Student: How does a binder cover exposed hydrophobic side chains on a helical surface while accommodating the lysines and polar groups beside them? That is the problem facing this nanobody, whose target is an HPt domain-containing protein from Algoriphagus.

Target sequence: MKIKMDAIETPSLQYLHSLAKGNGQFENKIIKVLIKELPYEFKDYQKAIKSKNYFLASESVHKIKHKIAFFQMKNAYSIAEAHELSLREGQLIYQGEFLEIVTKIINFLSDCMD

Starting nanobody: QVQLQESGGGLVQPGSSLRLSCAASGFNFNMVEFHWVRQAPGKGPEWVSSINLFGADTNYATSVKGRFSISRDNPSKTLYLQMNSLRPEDSAVYYCAAEDLAVLALSDDENIYRGQGTQVTVSS

Tutor: Each step modifies the best design so far, which we call the reference. All structures and outcomes here are computed rather than measured, so real binding may differ.

Student: What does Glu33Asp do? In the binder's CDR1, Glu33 forms a salt bridge with target Lys43.

Tutor: It is predicted to weaken binding, so the starting design remains the reference. The variant cannot be placed reliably on the target. Aspartate keeps the charge but is shorter, so reach may matter.

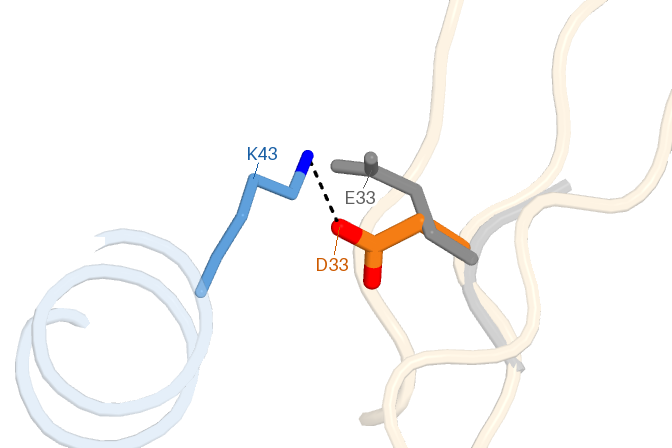
Binder Glu33Asp beside target Lys43, with the old side chain gray, the new one orange and target residues blue. Here and below, any dashes link polar atoms that lie close in one sampled model; the text counts only contacts that most of the models share.

Student: How about Met31Leu with Asp109Asn? Binder Met31 rests against target Phe42, Thr103 and Ile106, while Asp109 in CDR3 pairs with target Lys50.

Tutor: Predicted binding is about the same, and neither is kept. The leucine retains target Thr103 and Ile106 but misses Phe42, and the asparagine only grazes target Lys50. That salt bridge seems dispensable.

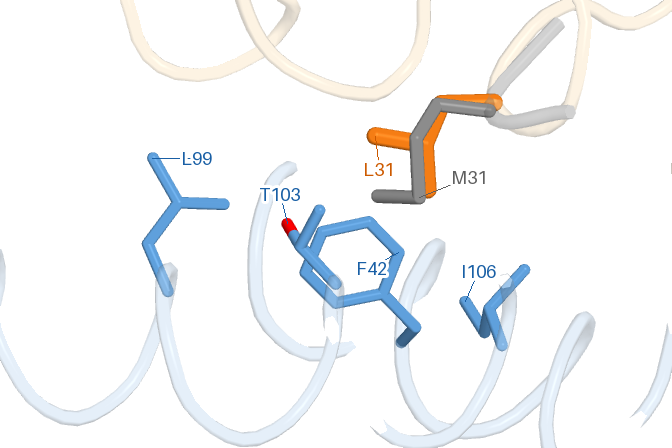
Binder Met31Leu with target Phe42, Leu99, Thr103 and Ile106.

Student: And Leu106Thr, at a CDR3 position with no lasting target contact?

Tutor: This substitution is predicted to strengthen binding and enters the reference. Threonine makes no steady contact either, although binder Ala56 now meets target Ile35. The local contacts do not explain the gain.

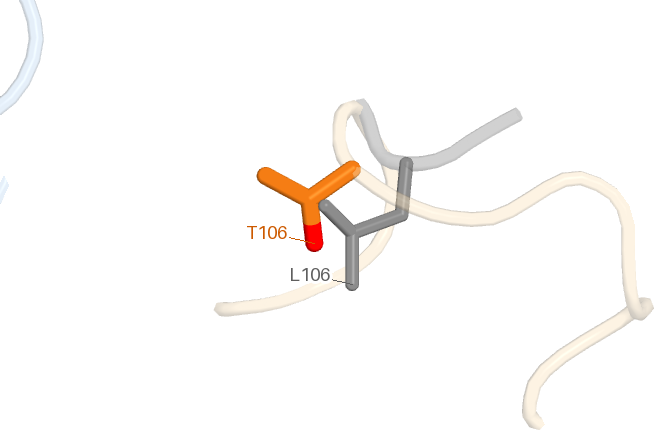
Binder Leu106Thr, with no target residue near enough to draw.

Student: Suppose Asn28Ser accompanies Met31Leu in CDR1. Binder Asn28 hydrogen-bonds to target Asn107, and the methionine still lies against target Phe42, Thr103 and Ile106.

Tutor: The pair is predicted to weaken binding and is dropped. Serine loses the hydrogen bond, and leucine again misses target Phe42. Since Met31Leu is tolerated in its other pairing, suspicion falls on the serine, but neither is tested alone.

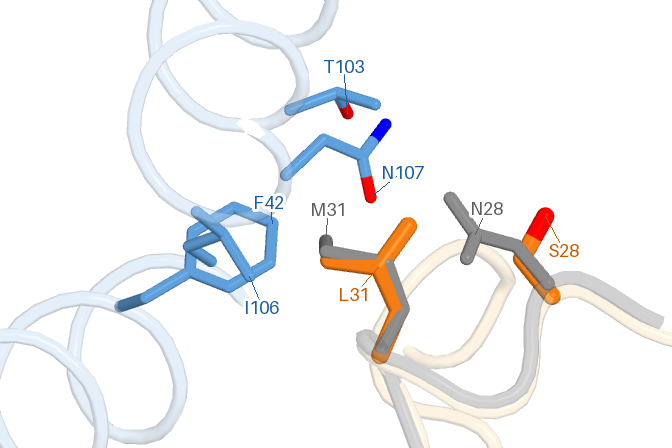
Binder Met31Leu and Asn28Ser with target Phe42, Thr103, Ile106 and Asn107.

Student: What about Asn30Asp with Val103Ala? Asn30 in CDR1 hydrogen-bonds to target Asn107 and Ser110, and Val103 in CDR3 brushes target Gln46.

Tutor: Together they are predicted to weaken binding greatly, so the reference stands. The aspartate keeps target Ser110, loses Asn107 and sits near target Asp111. The alanine still brushes target Gln46, while binder Ala56 leaves target Ile35. Repulsion between the aspartates is plausible, though the alanine may contribute.

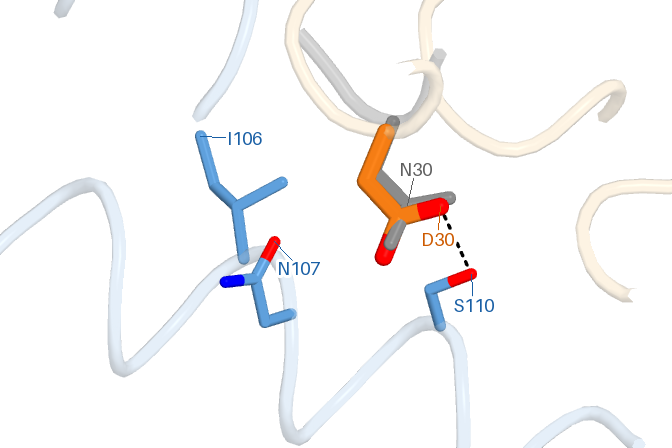
Binder Asn30Asp with target Ile106, Asn107 and Ser110.

Student: In CDR2, Phe54 nestles among target Ile35, Pro39, Ile106, Leu109, Ser110 and Met113. What follows from Phe54Leu?

Tutor: Leucine is predicted to strengthen binding, and it carries forward. It touches the same residues, so a branched aliphatic group may fit this largely hydrophobic patch better than a flat ring. The gain comes despite binder Asn30, Leu53 and Ser107 losing interactions with target Ser110, Ile106 and Lys50, respectively.

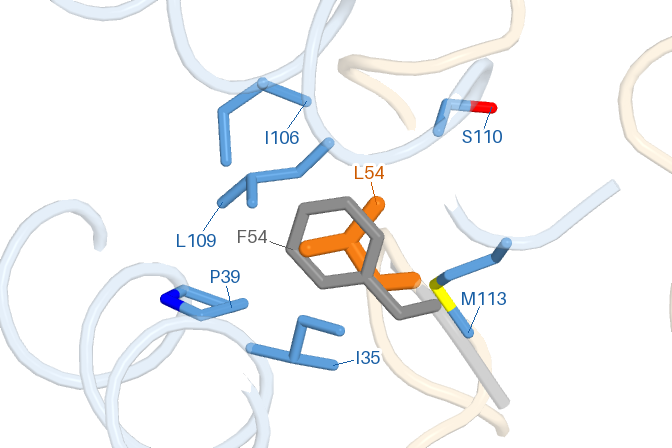
Binder Phe54Leu with target Ile35, Pro39, Ile106, Leu109, Ser110 and Met113.

Student: Also in CDR2, take Asn52Ser with Asp57Glu. Binder Asn52 skims target Lys36, Pro39 and Tyr40, while binder Asp57 leans on that tyrosine and hydrogen-bonds to it.

Tutor: This step is predicted to strengthen binding, so both join the reference. Serine has no stable contact, while glutamate trades the tyrosine for packing and a salt bridge with target Lys36. Its extra length probably brings the charges together, though the credit cannot be divided between the substitutions.

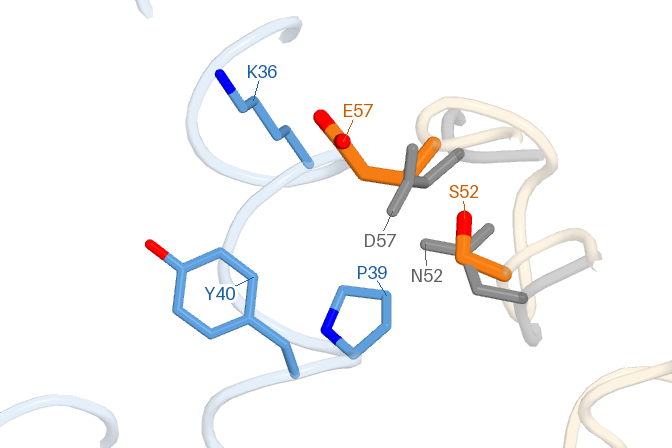
Binder Asp57Glu and Asn52Ser with target Lys36, Pro39 and Tyr40.

Student: How do Asn28Asp and Ala102Gly fare? Binder Asn28 hydrogen-bonds to target Asn107, and the backbone of Ala102 in CDR3 to target Gln46.

Tutor: They are predicted to weaken binding sharply and are discarded. Those bonds vanish, leaving the aspartate in faint contact with target Thr103 and Asn107, and the glycine with target Gln46. Binder Val103 gains target Phe42 and Leu99, but binder Glu99, Leu101 and Leu104 lose interactions. Aspartate lacks the amide's hydrogen-bond donor and glycine may loosen the loop, so either could be responsible.

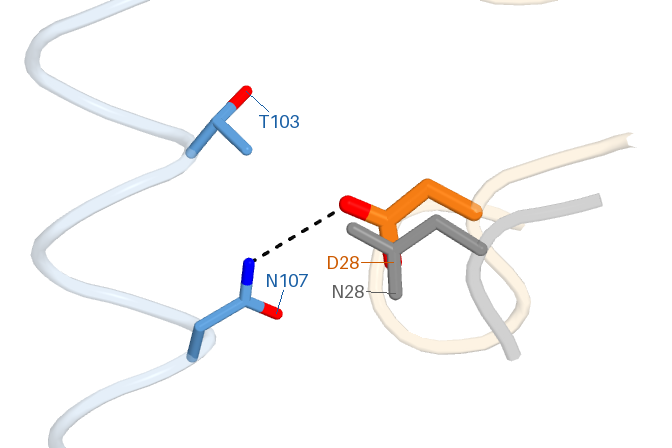
Binder Asn28Asp with target Thr103 and Asn107.

Student: Ser107 in CDR3 only just reaches target Lys50. What does Ser107Glu do?

Tutor: It leaves predicted binding essentially unchanged and is not kept. The glutamate finds no steady partner, so a nearby lysine apparently does not guarantee a salt bridge. CDR3 contacts shuffle around target Gln46 and Gln95, and binder Asn74 loses its bond to target Ser110.

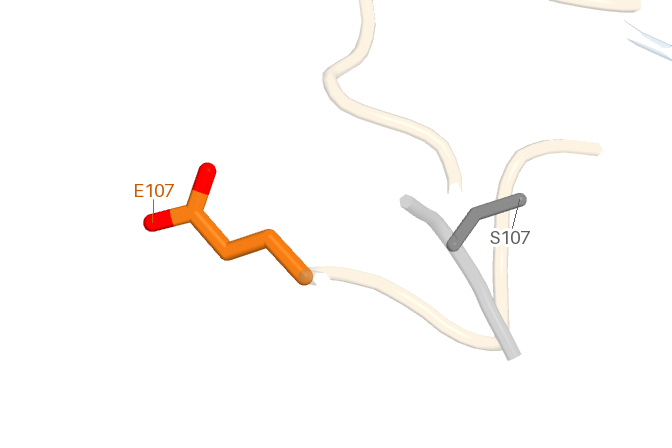
Binder Ser107Glu, with the old binder laid onto the new pose and no target residue near enough to draw.

Student: And Ser107Thr, from that same marginal contact?

Tutor: Again no appreciable change in binding is predicted, and serine stays. Threonine also just grazes target Lys50, suggesting a peripheral position.

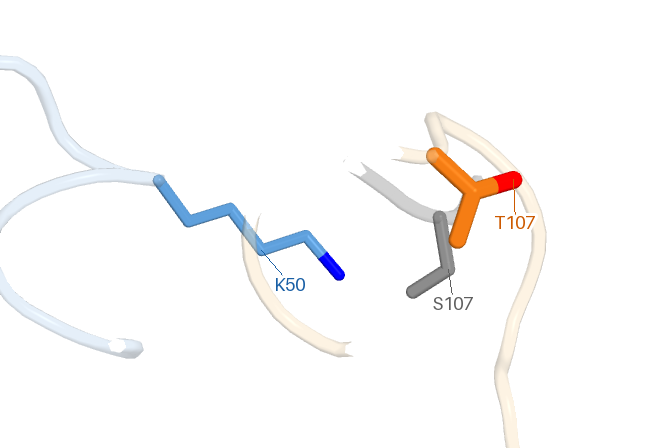
Binder Ser107Thr with target Lys50.

Student: Glu99 in CDR3 has a salt bridge to target Lys43. What happens with Glu99Leu?

Tutor: Expected binding holds level, and the reference keeps glutamate. Leucine hardly reaches the lysine, but binder Leu53 regains target Ile106 and CDR3 contacts shift. The bridge may add little, or those adjustments may offset its loss.

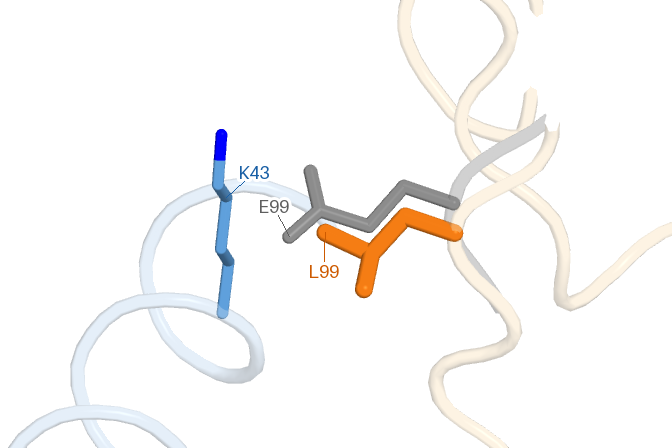
Binder Glu99Leu with target Lys43.

Student: What if Met31Leu comes with Leu54Ala? Binder Met31 covers target Phe42, Thr103 and Ile106, and binder Leu54 covers target Ile35, Ile106, Leu109, Ser110 and Met113.

Tutor: That combination is predicted to weaken binding severely and is set aside. No trustworthy pose emerges. Alanine is probably too small to fill the hydrophobic patch, although its effect is not isolated.

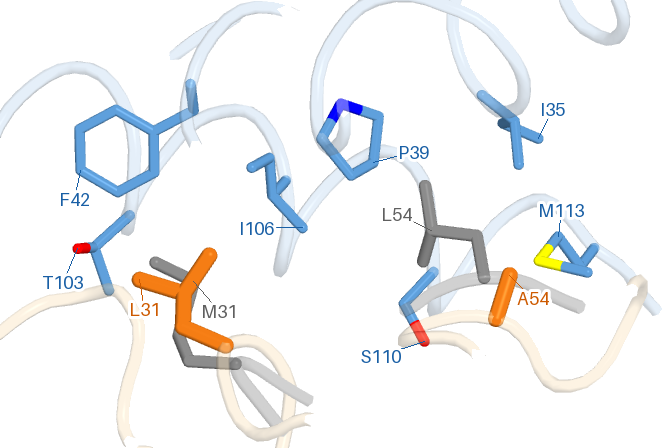
Binder Met31Leu and Leu54Ala with target Ile35, Pro39, Phe42, Thr103, Ile106, Ser110 and Met113.

Student: Consider Leu101Tyr. This CDR3 leucine lies against target Phe42 and Lys43, with its backbone bonded to target Gln46.

Tutor: Modelled binding is much the same, so leucine remains. Tyrosine preserves those contacts and adds packing against target Gln46, while binder Leu104 reaches target Gln95 and Leu99. However, target Lys43 loses packing with binder Glu33 and its bridge to binder Glu99. Gains and losses may cancel.

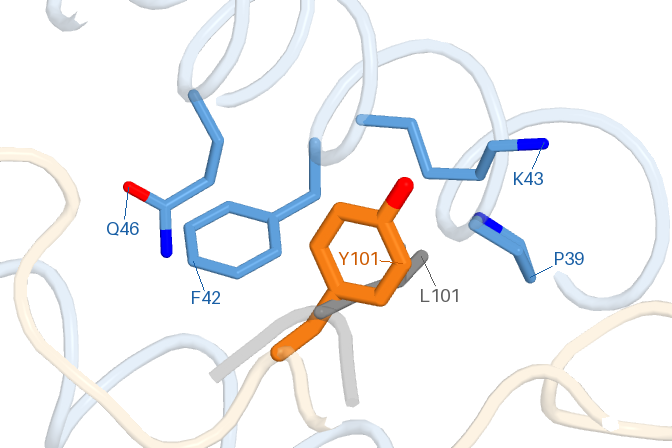
Binder Leu101Tyr with target Pro39, Phe42, Lys43 and Gln46.

Student: What of Glu57Phe with Leu104Trp? Binder Glu57 pairs with target Lys36, and Leu104 in CDR3 rests on target Gln46.

Tutor: These are predicted to weaken binding by a wide margin, and neither is retained. The pose is too uncertain to read contacts from. Phenylalanine cannot form the salt bridge, and tryptophan may be too bulky, but the cause is unresolved.

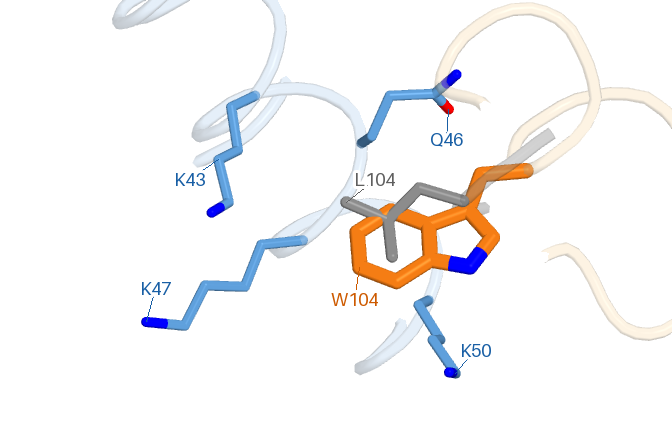
Binder Leu104Trp with target Lys43, Gln46, Lys47 and Lys50.

Student: How about Asn30Pro with Ala102Gly? In the reference, binder Asn30 hydrogen-bonds to target Asn107 and Ser110, and binder Ala102 bonds through its backbone to target Gln46.

Tutor: The step is predicted to strengthen binding, and both carry forward. Proline sits against target Ser110, and glycine lightly touches target Leu99. Binder Val103 takes over the backbone bond to target Gln46, binder Leu104 moves to target Gln95 and Leu99, and binder Glu99 loses its bridge. Proline may stiffen CDR1 while glycine lets CDR3 resettle. Yet the same glycine with Asn28Asp fares poorly, so it earns no credit alone.

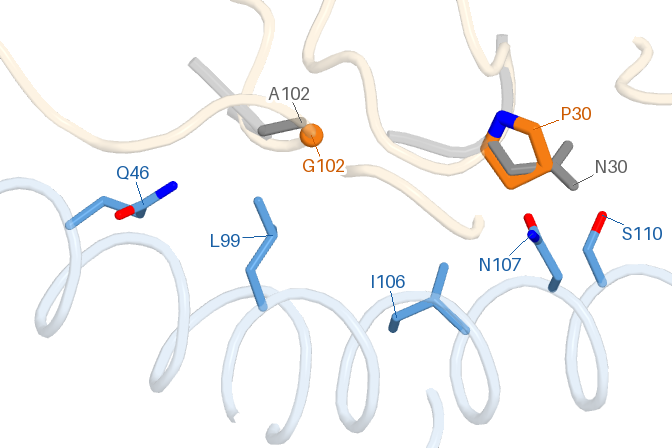
Binder Asn30Pro and Ala102Gly with target Gln46, Leu99, Ile106, Asn107 and Ser110.

Student: And Asp108Glu, where the CDR3 aspartate has only slight contact with target Lys50?

Tutor: Predicted binding scarcely moves, so the reference is unchanged. Glutamate makes no persistent contact, and its added length probably goes into solvent.

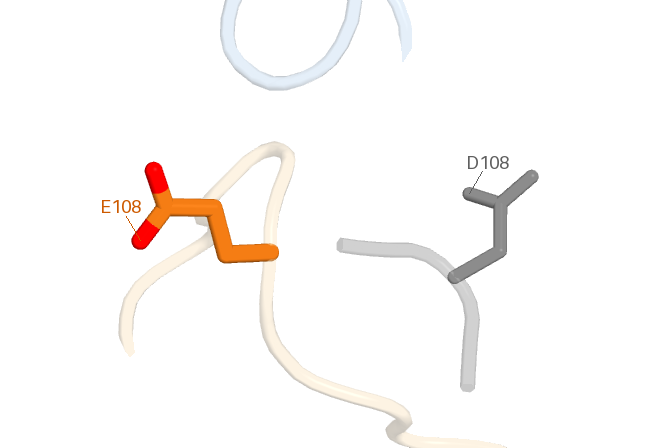
Binder Asp108Glu, with the old binder laid onto the new pose and no target residue near enough to draw.

Student: Which design comes out best overall?

Tutor: The one carrying Asn30Pro, Asn52Ser, Phe54Leu, Asp57Glu, Ala102Gly and Leu106Thr. Together they are predicted to strengthen binding greatly over the start, with a confidently modelled interface.

Final nanobody: QVQLQESGGGLVQPGSSLRLSCAASGFNFPMVEFHWVRQAPGKGPEWVSSISLLGAETNYATSVKGRFSISRDNPSKTLYLQMNSLRPEDSAVYYCAAEDLGVLATSDDENIYRGQGTQVTVSS

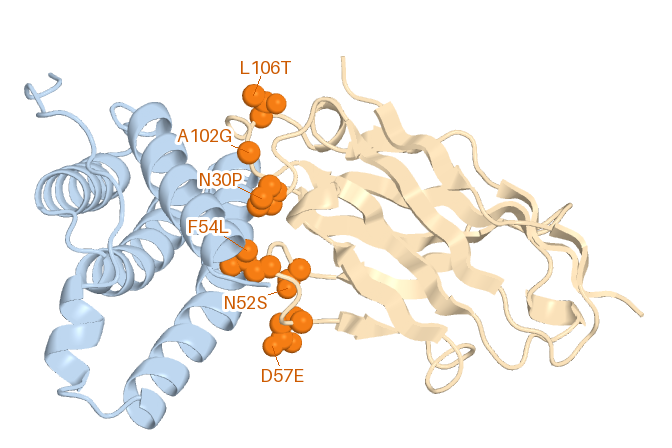
The final complex, with the target pale blue, the binder pale orange and side chains that differ from the start as orange spheres.

Student: So what does this target want from a binder?

Tutor: The predictions favor aliphatic packing flanked by acids with enough reach. Binder Leu54 fills the patch around target Ile35, Ile106 and Met113, while binder Met31 and Leu101 cover target Phe42, with tyrosine tolerated at 101. Binder Glu33 and Glu57 pair with target Lys43 and Lys36, respectively. The CDR3 backbone hydrogen-bonds to target Gln46, with binder Leu104 and Ala105 packing nearby, and binder Pro30 and Asn74 meet target Ser110. Charges at binder positions 99, 107 and 109 seem to matter little.

The predictions disfavor shortening binder Glu33. Less certainly, because the evidence comes from paired substitutions, they also disfavor binders with aspartate at 28 or 30, serine at 28, alanine at 54, or large aromatics at 57 and 104.